The target is a bacterial acyl-CoA thioester hydrolase, an enzyme that cleaves acyl-CoA into a free acid and coenzyme A. The site is an exposed beta-strand edge, flanked by a helix and loops.

Target sequence: MGEYRAKVRPEWIDYNGHLSEPYYVLVFGDATTALMDRTGIDPEYRQRNDASLYTVEAHVRYLHEVGPDAELVVSTAVLDVGIKKLRLCHEMRAGGELVATEELLCLHVTAGRTSAFPGEIARRLGRHLAPLPDYAGRAIA

Starting minibinder, 70 residues: MSDEILEIRYELEGRIAQDREDLAGLAEAILAAVAVHYDVELEAVTVEATEPRRKGGPVTARIVLRRVPR

Modelled complex:
């Protein structure tokens, strides 16, 4: 159930009455944080270890417009867990319709350096593994 | 942030609600949205539109964000 929910705010709507492109990215970032929290890269871990996930590449597909007051549901899948790399895919739905996707390549960073995931975190990330969707792997390496 | 990690590359594909003539404005807005999730200062260093893979296909915007030097 790796889902994140957000309601579109009025200030996110552009002149044309649609969710502006940067706010899809904002919500996707919140979905990444939600995955981190669920997998042990939570606020305590991040603070104690000076840790984060650093995005190095992202591919965003804008598929449908989103109107004001929509509820966004973002499902997150882990596509690959490397020693210090993480590949994610977010799928954003509004009213049950897929409206955008984001594929991410991230690196685990502690104390200013890339580092291996701790074993427990790697195992928890692995619980979210899902098959590569057919649209993935086309823009990012 | 690691000293080895200098750039974040965003590729934005599909329908872009903002007018494509304002790519700089789009890059600034994307930067602002991304910066919410990082403790380091970022700047946009490359903004370009790419040709569709086929005529009439979706347009891609490529944005590169870089860590501001200390």
């Amino acid at each position: 159930m790796g889902e994140y929910r957000a309601k579109v705010r009025p200030e996110w709507i552009d002149y044309n009455g649609h969710l502006s492109e940067p706010y899809y990215v904002l919500v996707f970032g919140d979905a990444t944080t939600a995955l981190m929290d669920r997998t042990g890269i939570d606020p305590e871990y991040r603070q104690r270890n000076d840790a984060s996930l650093y995005t190095v590449e992202a591919h965003v597909r804008y598929l449908h417009e989103v109107g004001p007051d929509a509820e966004l549901v973002v499902s997150t899948a882990v596509l690959d867990v490397g020693i210090k790399k993480l590949r994610l895919c977010h799928e954003m739905r509004a009213g049950g319709e897929l409206v955008a996707t984001e594929e991410l390549l991230c690196l685990h960073v502690t104390a200013g350096r890339t580092s291996a995931f701790p074993g427990e975190i790697a195992r928890r990330l692995g619980r979210h593994l899902a098959p590569l969707p057919d649209y993935a792997g086309r823009a990012i390496a | 942030m690691s000293d080895e990690i200098l750039e974040i590359r965003y590729e934005l594909e599909g329908r872009i609600a903002q007018d494509r003539e304002d790519l700089a404005g789009l890059a600034e807005a994307i930067l602002a949205a991304v910066a919410v999730h990082y403790d380091v200062e970022l700047e946009a260093v490359t903004v370009e539109a790419t040709e569709p893979r086929r005529k009439g296909g979706p347009v891609t915007a490529r944005i590169v964000l870089r860590r501001v030097p200390r």

The binder's first strand pairs with the backbone of target V56, A58, V60 and Y62, while its first helix lies against target P22, V25 and L26. Every structure and binding outcome here comes from computation rather than experiment. Each round makes replacements in the parent, meaning the best design so far.

## Round 1: E7H, L12Q

Binder loop residue E7 grazes target T55 and V56, and strand residue L12 rests on target V60 and Y62. In predicted binding, the pair is a step backward. No reliable pose emerges, perhaps because polar glutamine suits that hydrophobic patch poorly.

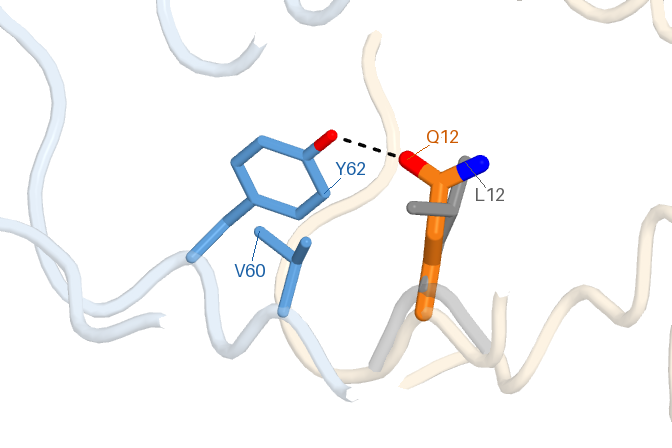
L12Q, with the old side chain gray, the new one orange, and target V60 and Y62 blue. The close-ups each come from a single predicted structure, whose polar contacts are dashed; the text follows the consensus of the predictions, so the two can differ.

## Round 2: R9Q, E13W, A33S

On the binder strand, R9 forms a salt bridge with target E57, and E13 hydrogen-bonds to target H59. Helix residue A33 meets target P22 and L26. Modelled engagement is greatly reduced, with no dependable pose. Lost polar pairings or a hydroxyl against nonpolar residues could each contribute.

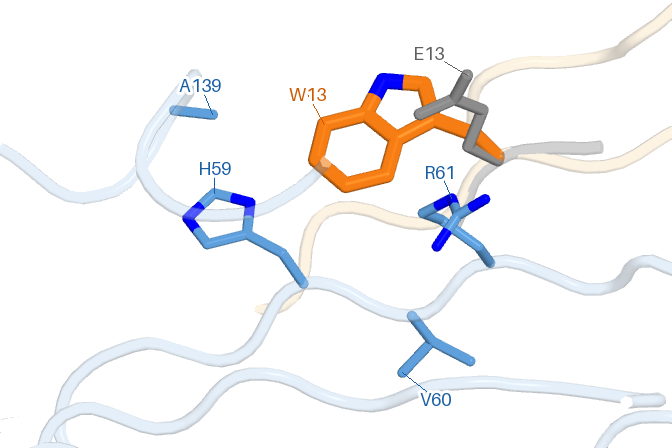
E13W beside target H59, V60 and R61.

## Round 3: E11W, L12A

Binder E11 lies against target H59, and L12 covers target V60 and Y62. Expect a large loss in affinity. The variant cannot be placed confidently. Alanine probably leaves the patch uncovered, though the bulky tryptophan may also hurt.

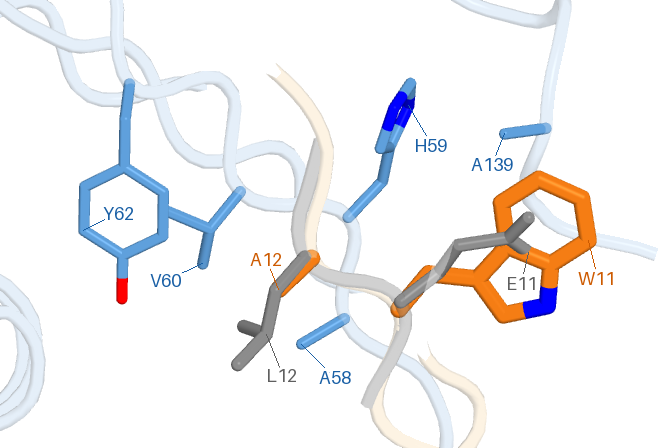
E11W and L12A near target H59, V60 and Y62.

## Round 4: I8L, L12F, Y38F

Binder I8 touches target T55, L12 sits on target V60 and Y62, and loop residue Y38 contacts target Y54 and hydrogen-bonds to T55. Predicted binding strength shrinks. F12 keeps its partners, but L8 makes only glancing contact, and F38, lacking the hydroxyl, loses the hydrogen bonds. Contacts at the binder's N-terminus go too, so the blame is hard to assign.

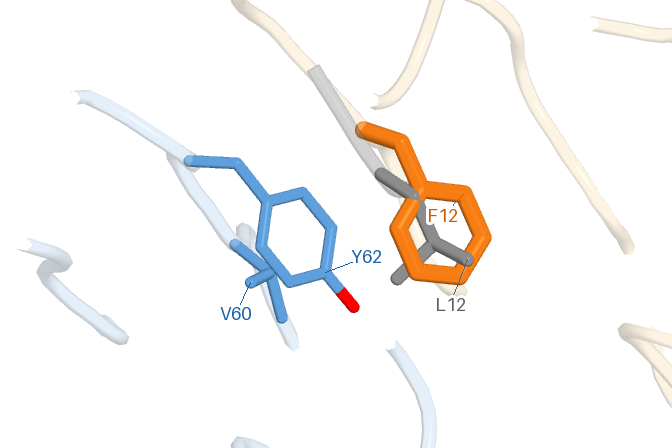
L12F against target V60 and Y62.

## Round 5: S2E, E11R

Binder S2 makes a backbone hydrogen bond with target G112 and touches R113, while E11 pairs with target A58 and V60 and leans on H59. Computed binding remains comparable, so the parent stays. E2 lets go of the target, while R11 keeps the old contacts, probably because backbone pairing needs no particular charge.

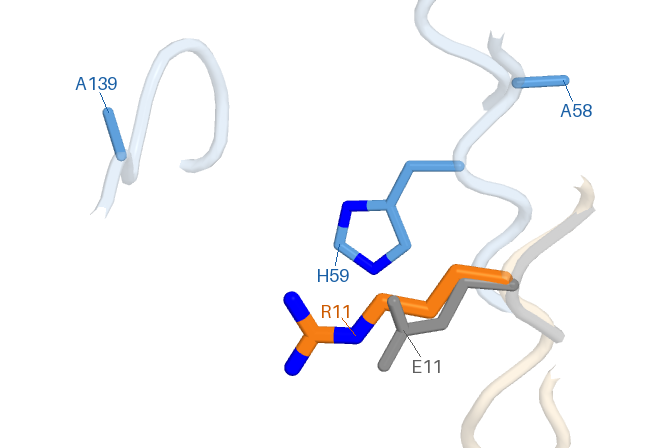
E11R near target A58, H59 and A139.

## Round 6: I8V, G14E

At opposite ends of the binder strand, I8 touches target T55 and G14 brushes target Y62. This is a large predicted step backward, leaving no trustworthy pose. One possibility is repulsion between the new glutamate and nearby target E21, although the smaller valine may contribute.

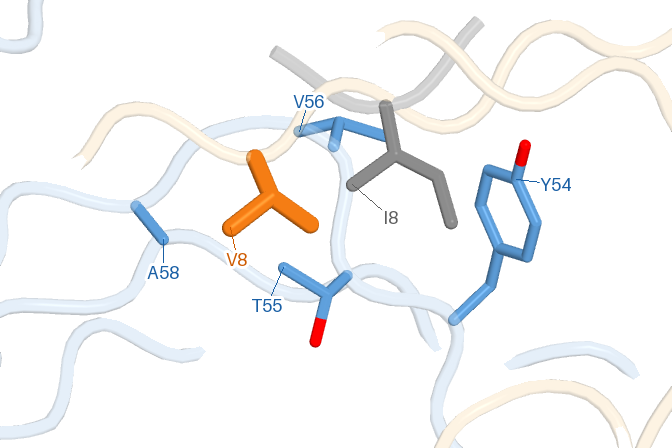
I8V laid onto the parent's pose, near target Y54, T55 and V56.

## Round 7: Y10K, I16K

Binder strand residue Y10 sits against target V25 and A58, and I16 against target E21. Predicted engagement falls sharply, and no convincing complex forms. Putting a charge where an aromatic ring covers nonpolar surface is a plausible cause, but neither replacement is tested alone.

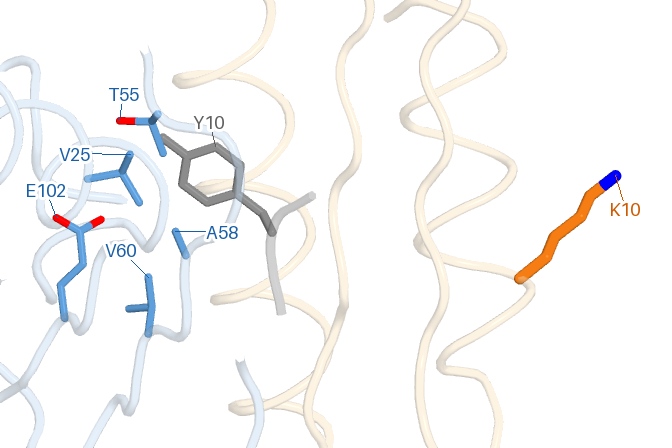
Y10K laid onto the parent's pose, near target V25, A58 and E102.

## Round 8: G14L, R67F

Binder G14 hardly reaches target Y62, and R67, on the third strand, has no lasting target contact. Expect a large gain in affinity, making this the new parent.

L14 nestles against target E21 and Y62, likely extending the strand's packing where glycine offers no side chain. Binder D3 gains a salt bridge to target R113 and a backbone bond to T114, while M1, S2 and I8 lose earlier contacts. F67 stays off the interface but could help indirectly.

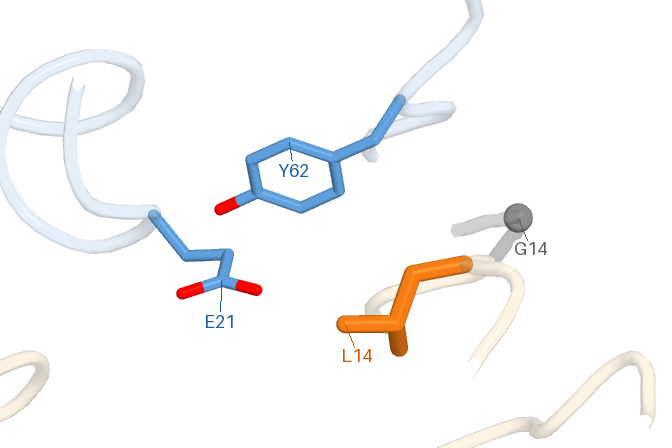
G14L beside target E21 and Y62.

## Round 9: I5A, E11R, L31A

Binder loop residue I5 sits among target Y54, V56, L107 and T114. E11 leans on target H59, and helix residue L31 has no steady target partner. Predicted binding strength persists, and the parent is retained. The pose shifts: binder A5 and D3 disengage, while L6, I8 and Y10 pick up target Y54, T55 and V60, respectively, which may compensate.

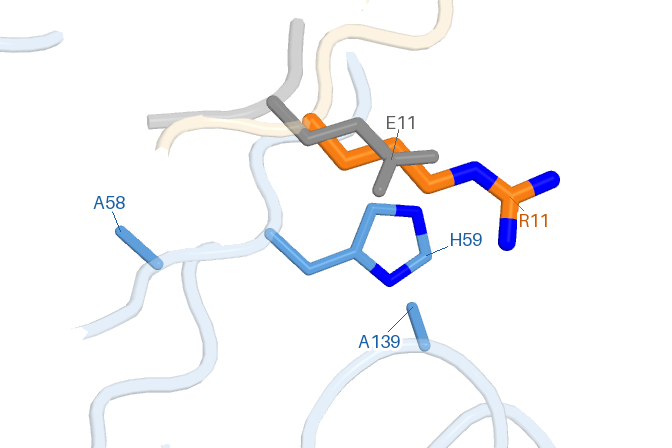
E11R alongside target A58, H59 and A139.

## Round 10: I5V, R20I, L26R

Binder I5 occupies the patch around target L107, loop residue R20 forms a salt bridge with target E21, and the binder's helical L26 touches target P22. Modelled binding deteriorates badly, without a reliable pose. Removing the bridge, charging a nonpolar contact and shortening I5 are all possible causes.

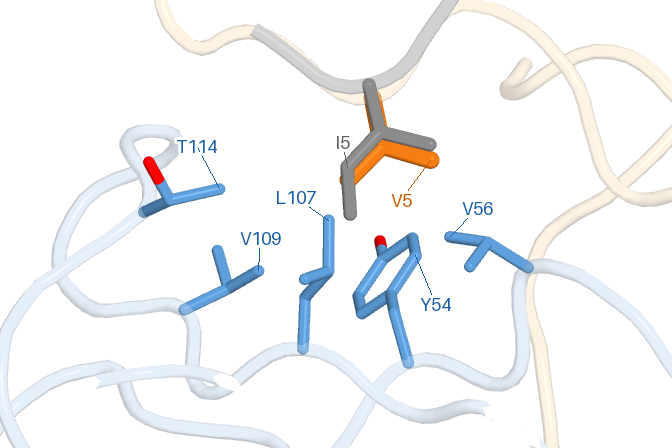
I5V among target Y54, V56, L107 and T114.

## Round 11: M1K, R9W, L14R

Binder M1 touches target K84, R9 pairs with the backbone of target V56 and A58, and L14 contacts target E21 and Y62. The prediction is a major step backward, with placement uncertain. Lysine may repel target K84, tryptophan may crowd the strand, and arginine may spoil leucine's packing.

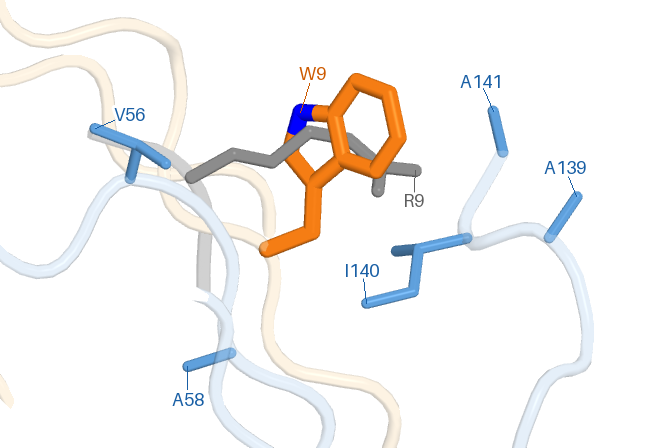
R9W near target V56, A58 and I140.

## Round 12: E7L, A29G, D39P

Binder loop residues E7 and D39 skim target V56 and Y54, respectively, and helix residue A29 rests on target P22. Computed engagement improves, and all three replacements enter the parent.

L7 and G29 touch the target only lightly, P39 has no steady contact, and binder L26 gains target E21. These contacts do not clearly explain the gain. Shedding two negative charges near an acidic site might help.

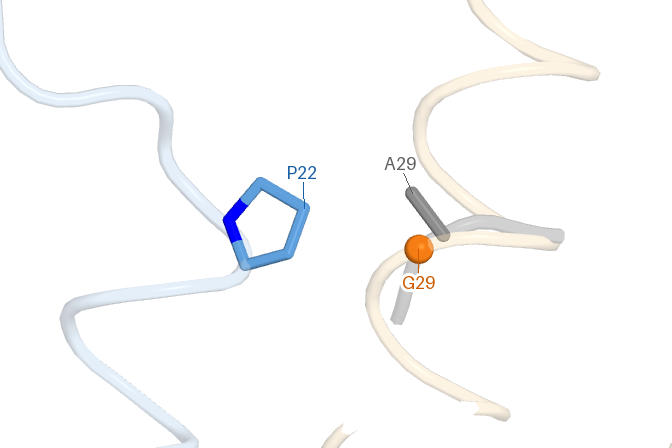
A29G beside target P22.

## Round 13: R9N, G29Y

Binder R9 pairs with target V56 and A58, and G29 just reaches target P22. Expect a large loss in affinity. No pose is dependable. Tyrosine may be too big for the space by target P22, and asparagine is a poor strand former.

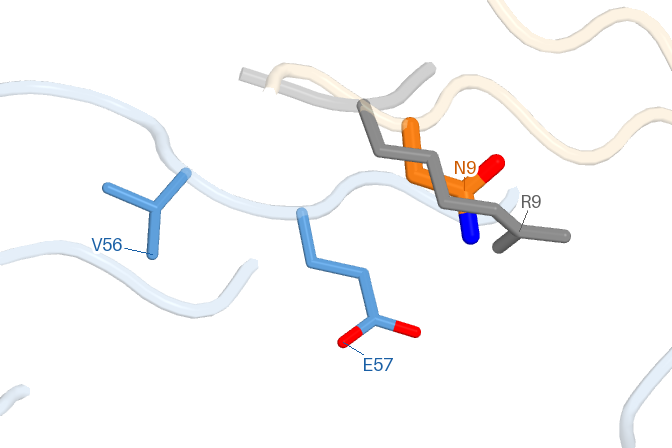
R9N near target V56 and E57.

## Round 14: I5A, E11R

Binder I5 contacts target Y54, V56, L107 and T114, and E11 lies on target H59. Predicted binding strength shrinks. Binder R11 and R9 both form salt bridges with target E57, but A5 disengages and D3 loses a backbone bond to target T114. The bridges apparently cannot offset these losses. Both replacements appear in the neutral round 9, so context seems to matter.

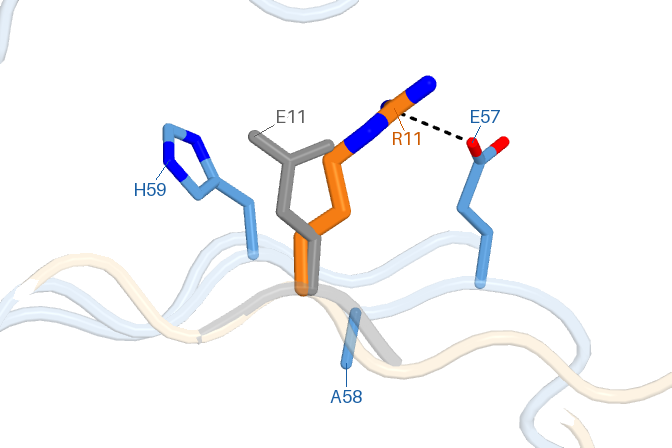
E11R with target E57, A58 and H59.

## Round 15: E11R, D19S

Binder E11 pairs with target A58 and V60 and touches H59, while loop residue D19 has no stable contact. Modelled binding deteriorates. R11 adds target A139, S19 hydrogen-bonds to target E21, and R9 bridges to target E57. Binder R15 gains a backbone bond to target Y62 but approaches the like-charged target R61, and binder L26 leaves target P22. That repulsion and lost packing may outweigh the additions.

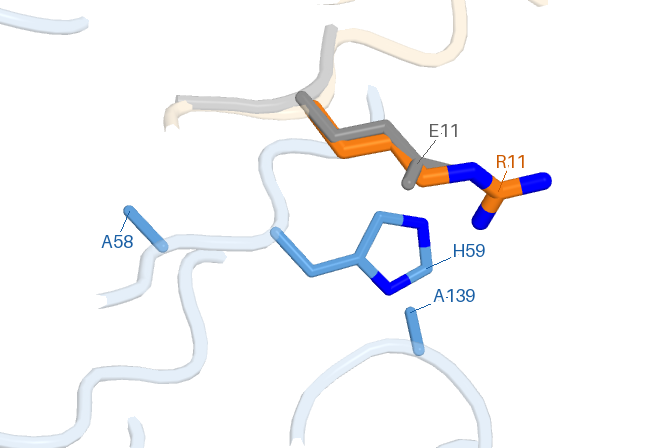
E11R beside target A58, H59 and A139.

## Round 16: I8V, E13A

Binder I8 rests on target V56, and E13 hydrogen-bonds to target H59 and touches R61. Predicted binding neither gains nor loses, so the parent stands. V8 keeps its contact. A13 gives up the H59 bond but retains backbone pairing and contact with target R61, suggesting that the carboxylate is dispensable.

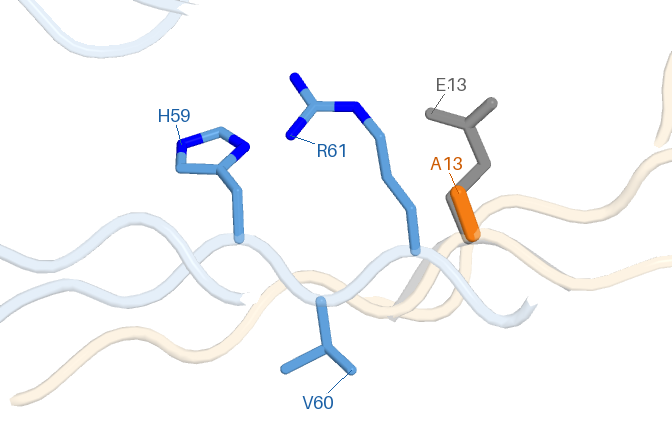
E13A near target H59, V60 and R61.

## What the predictions favor

The best design comes from round 12. It carries E7L, G14L, A29G, D39P and R67F, and is predicted to bind far better than the start.

Final sequence: MSDEILLIRYELELRIAQDREDLAGLAEGILAAVAVHYPVELEAVTVEATEPRRKGGPVTARIVLRFVPR

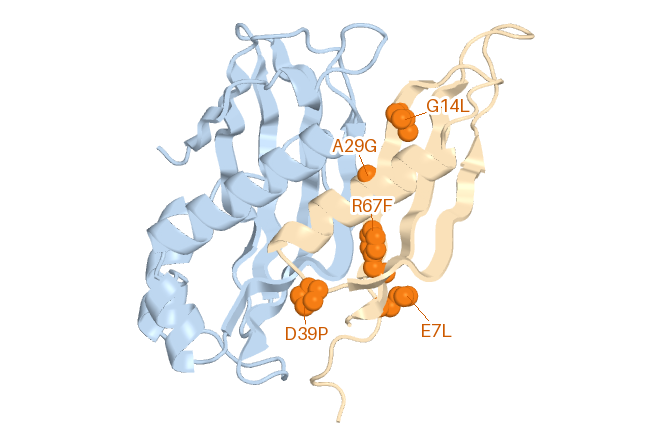
The final complex, with the target pale blue, the binder pale orange, and side chains that differ from the start as orange spheres.

The predictions favor a binder strand whose positions 9, 11 and 13 pair through their backbones with target V56 to Y62. Alternating with them, Y10, L12 and L14 supply aromatic and leucine packing. Position 13 can accept alanine, whereas every variant replacing R9 fares far worse, though always alongside other changes.

Around that strand, the favored binder has hydrophobic I5 near target L107, acidic D3 at target R113 and basic R20 at target E21. Its helix presents nonpolar L26, I30 and V36 with small residues at 29 and 33, followed by H37 against target G29 and Y38 against target Y54.

Since replacements come in groups, the warnings are inferences. Avoid charge at binder positions 10, 14 and 26, departures from leucine at 12, tryptophan at 9, 11 or 13, and bulk at 29. Extra salt bridges to target E57 bring no predicted gain when packing is lost elsewhere.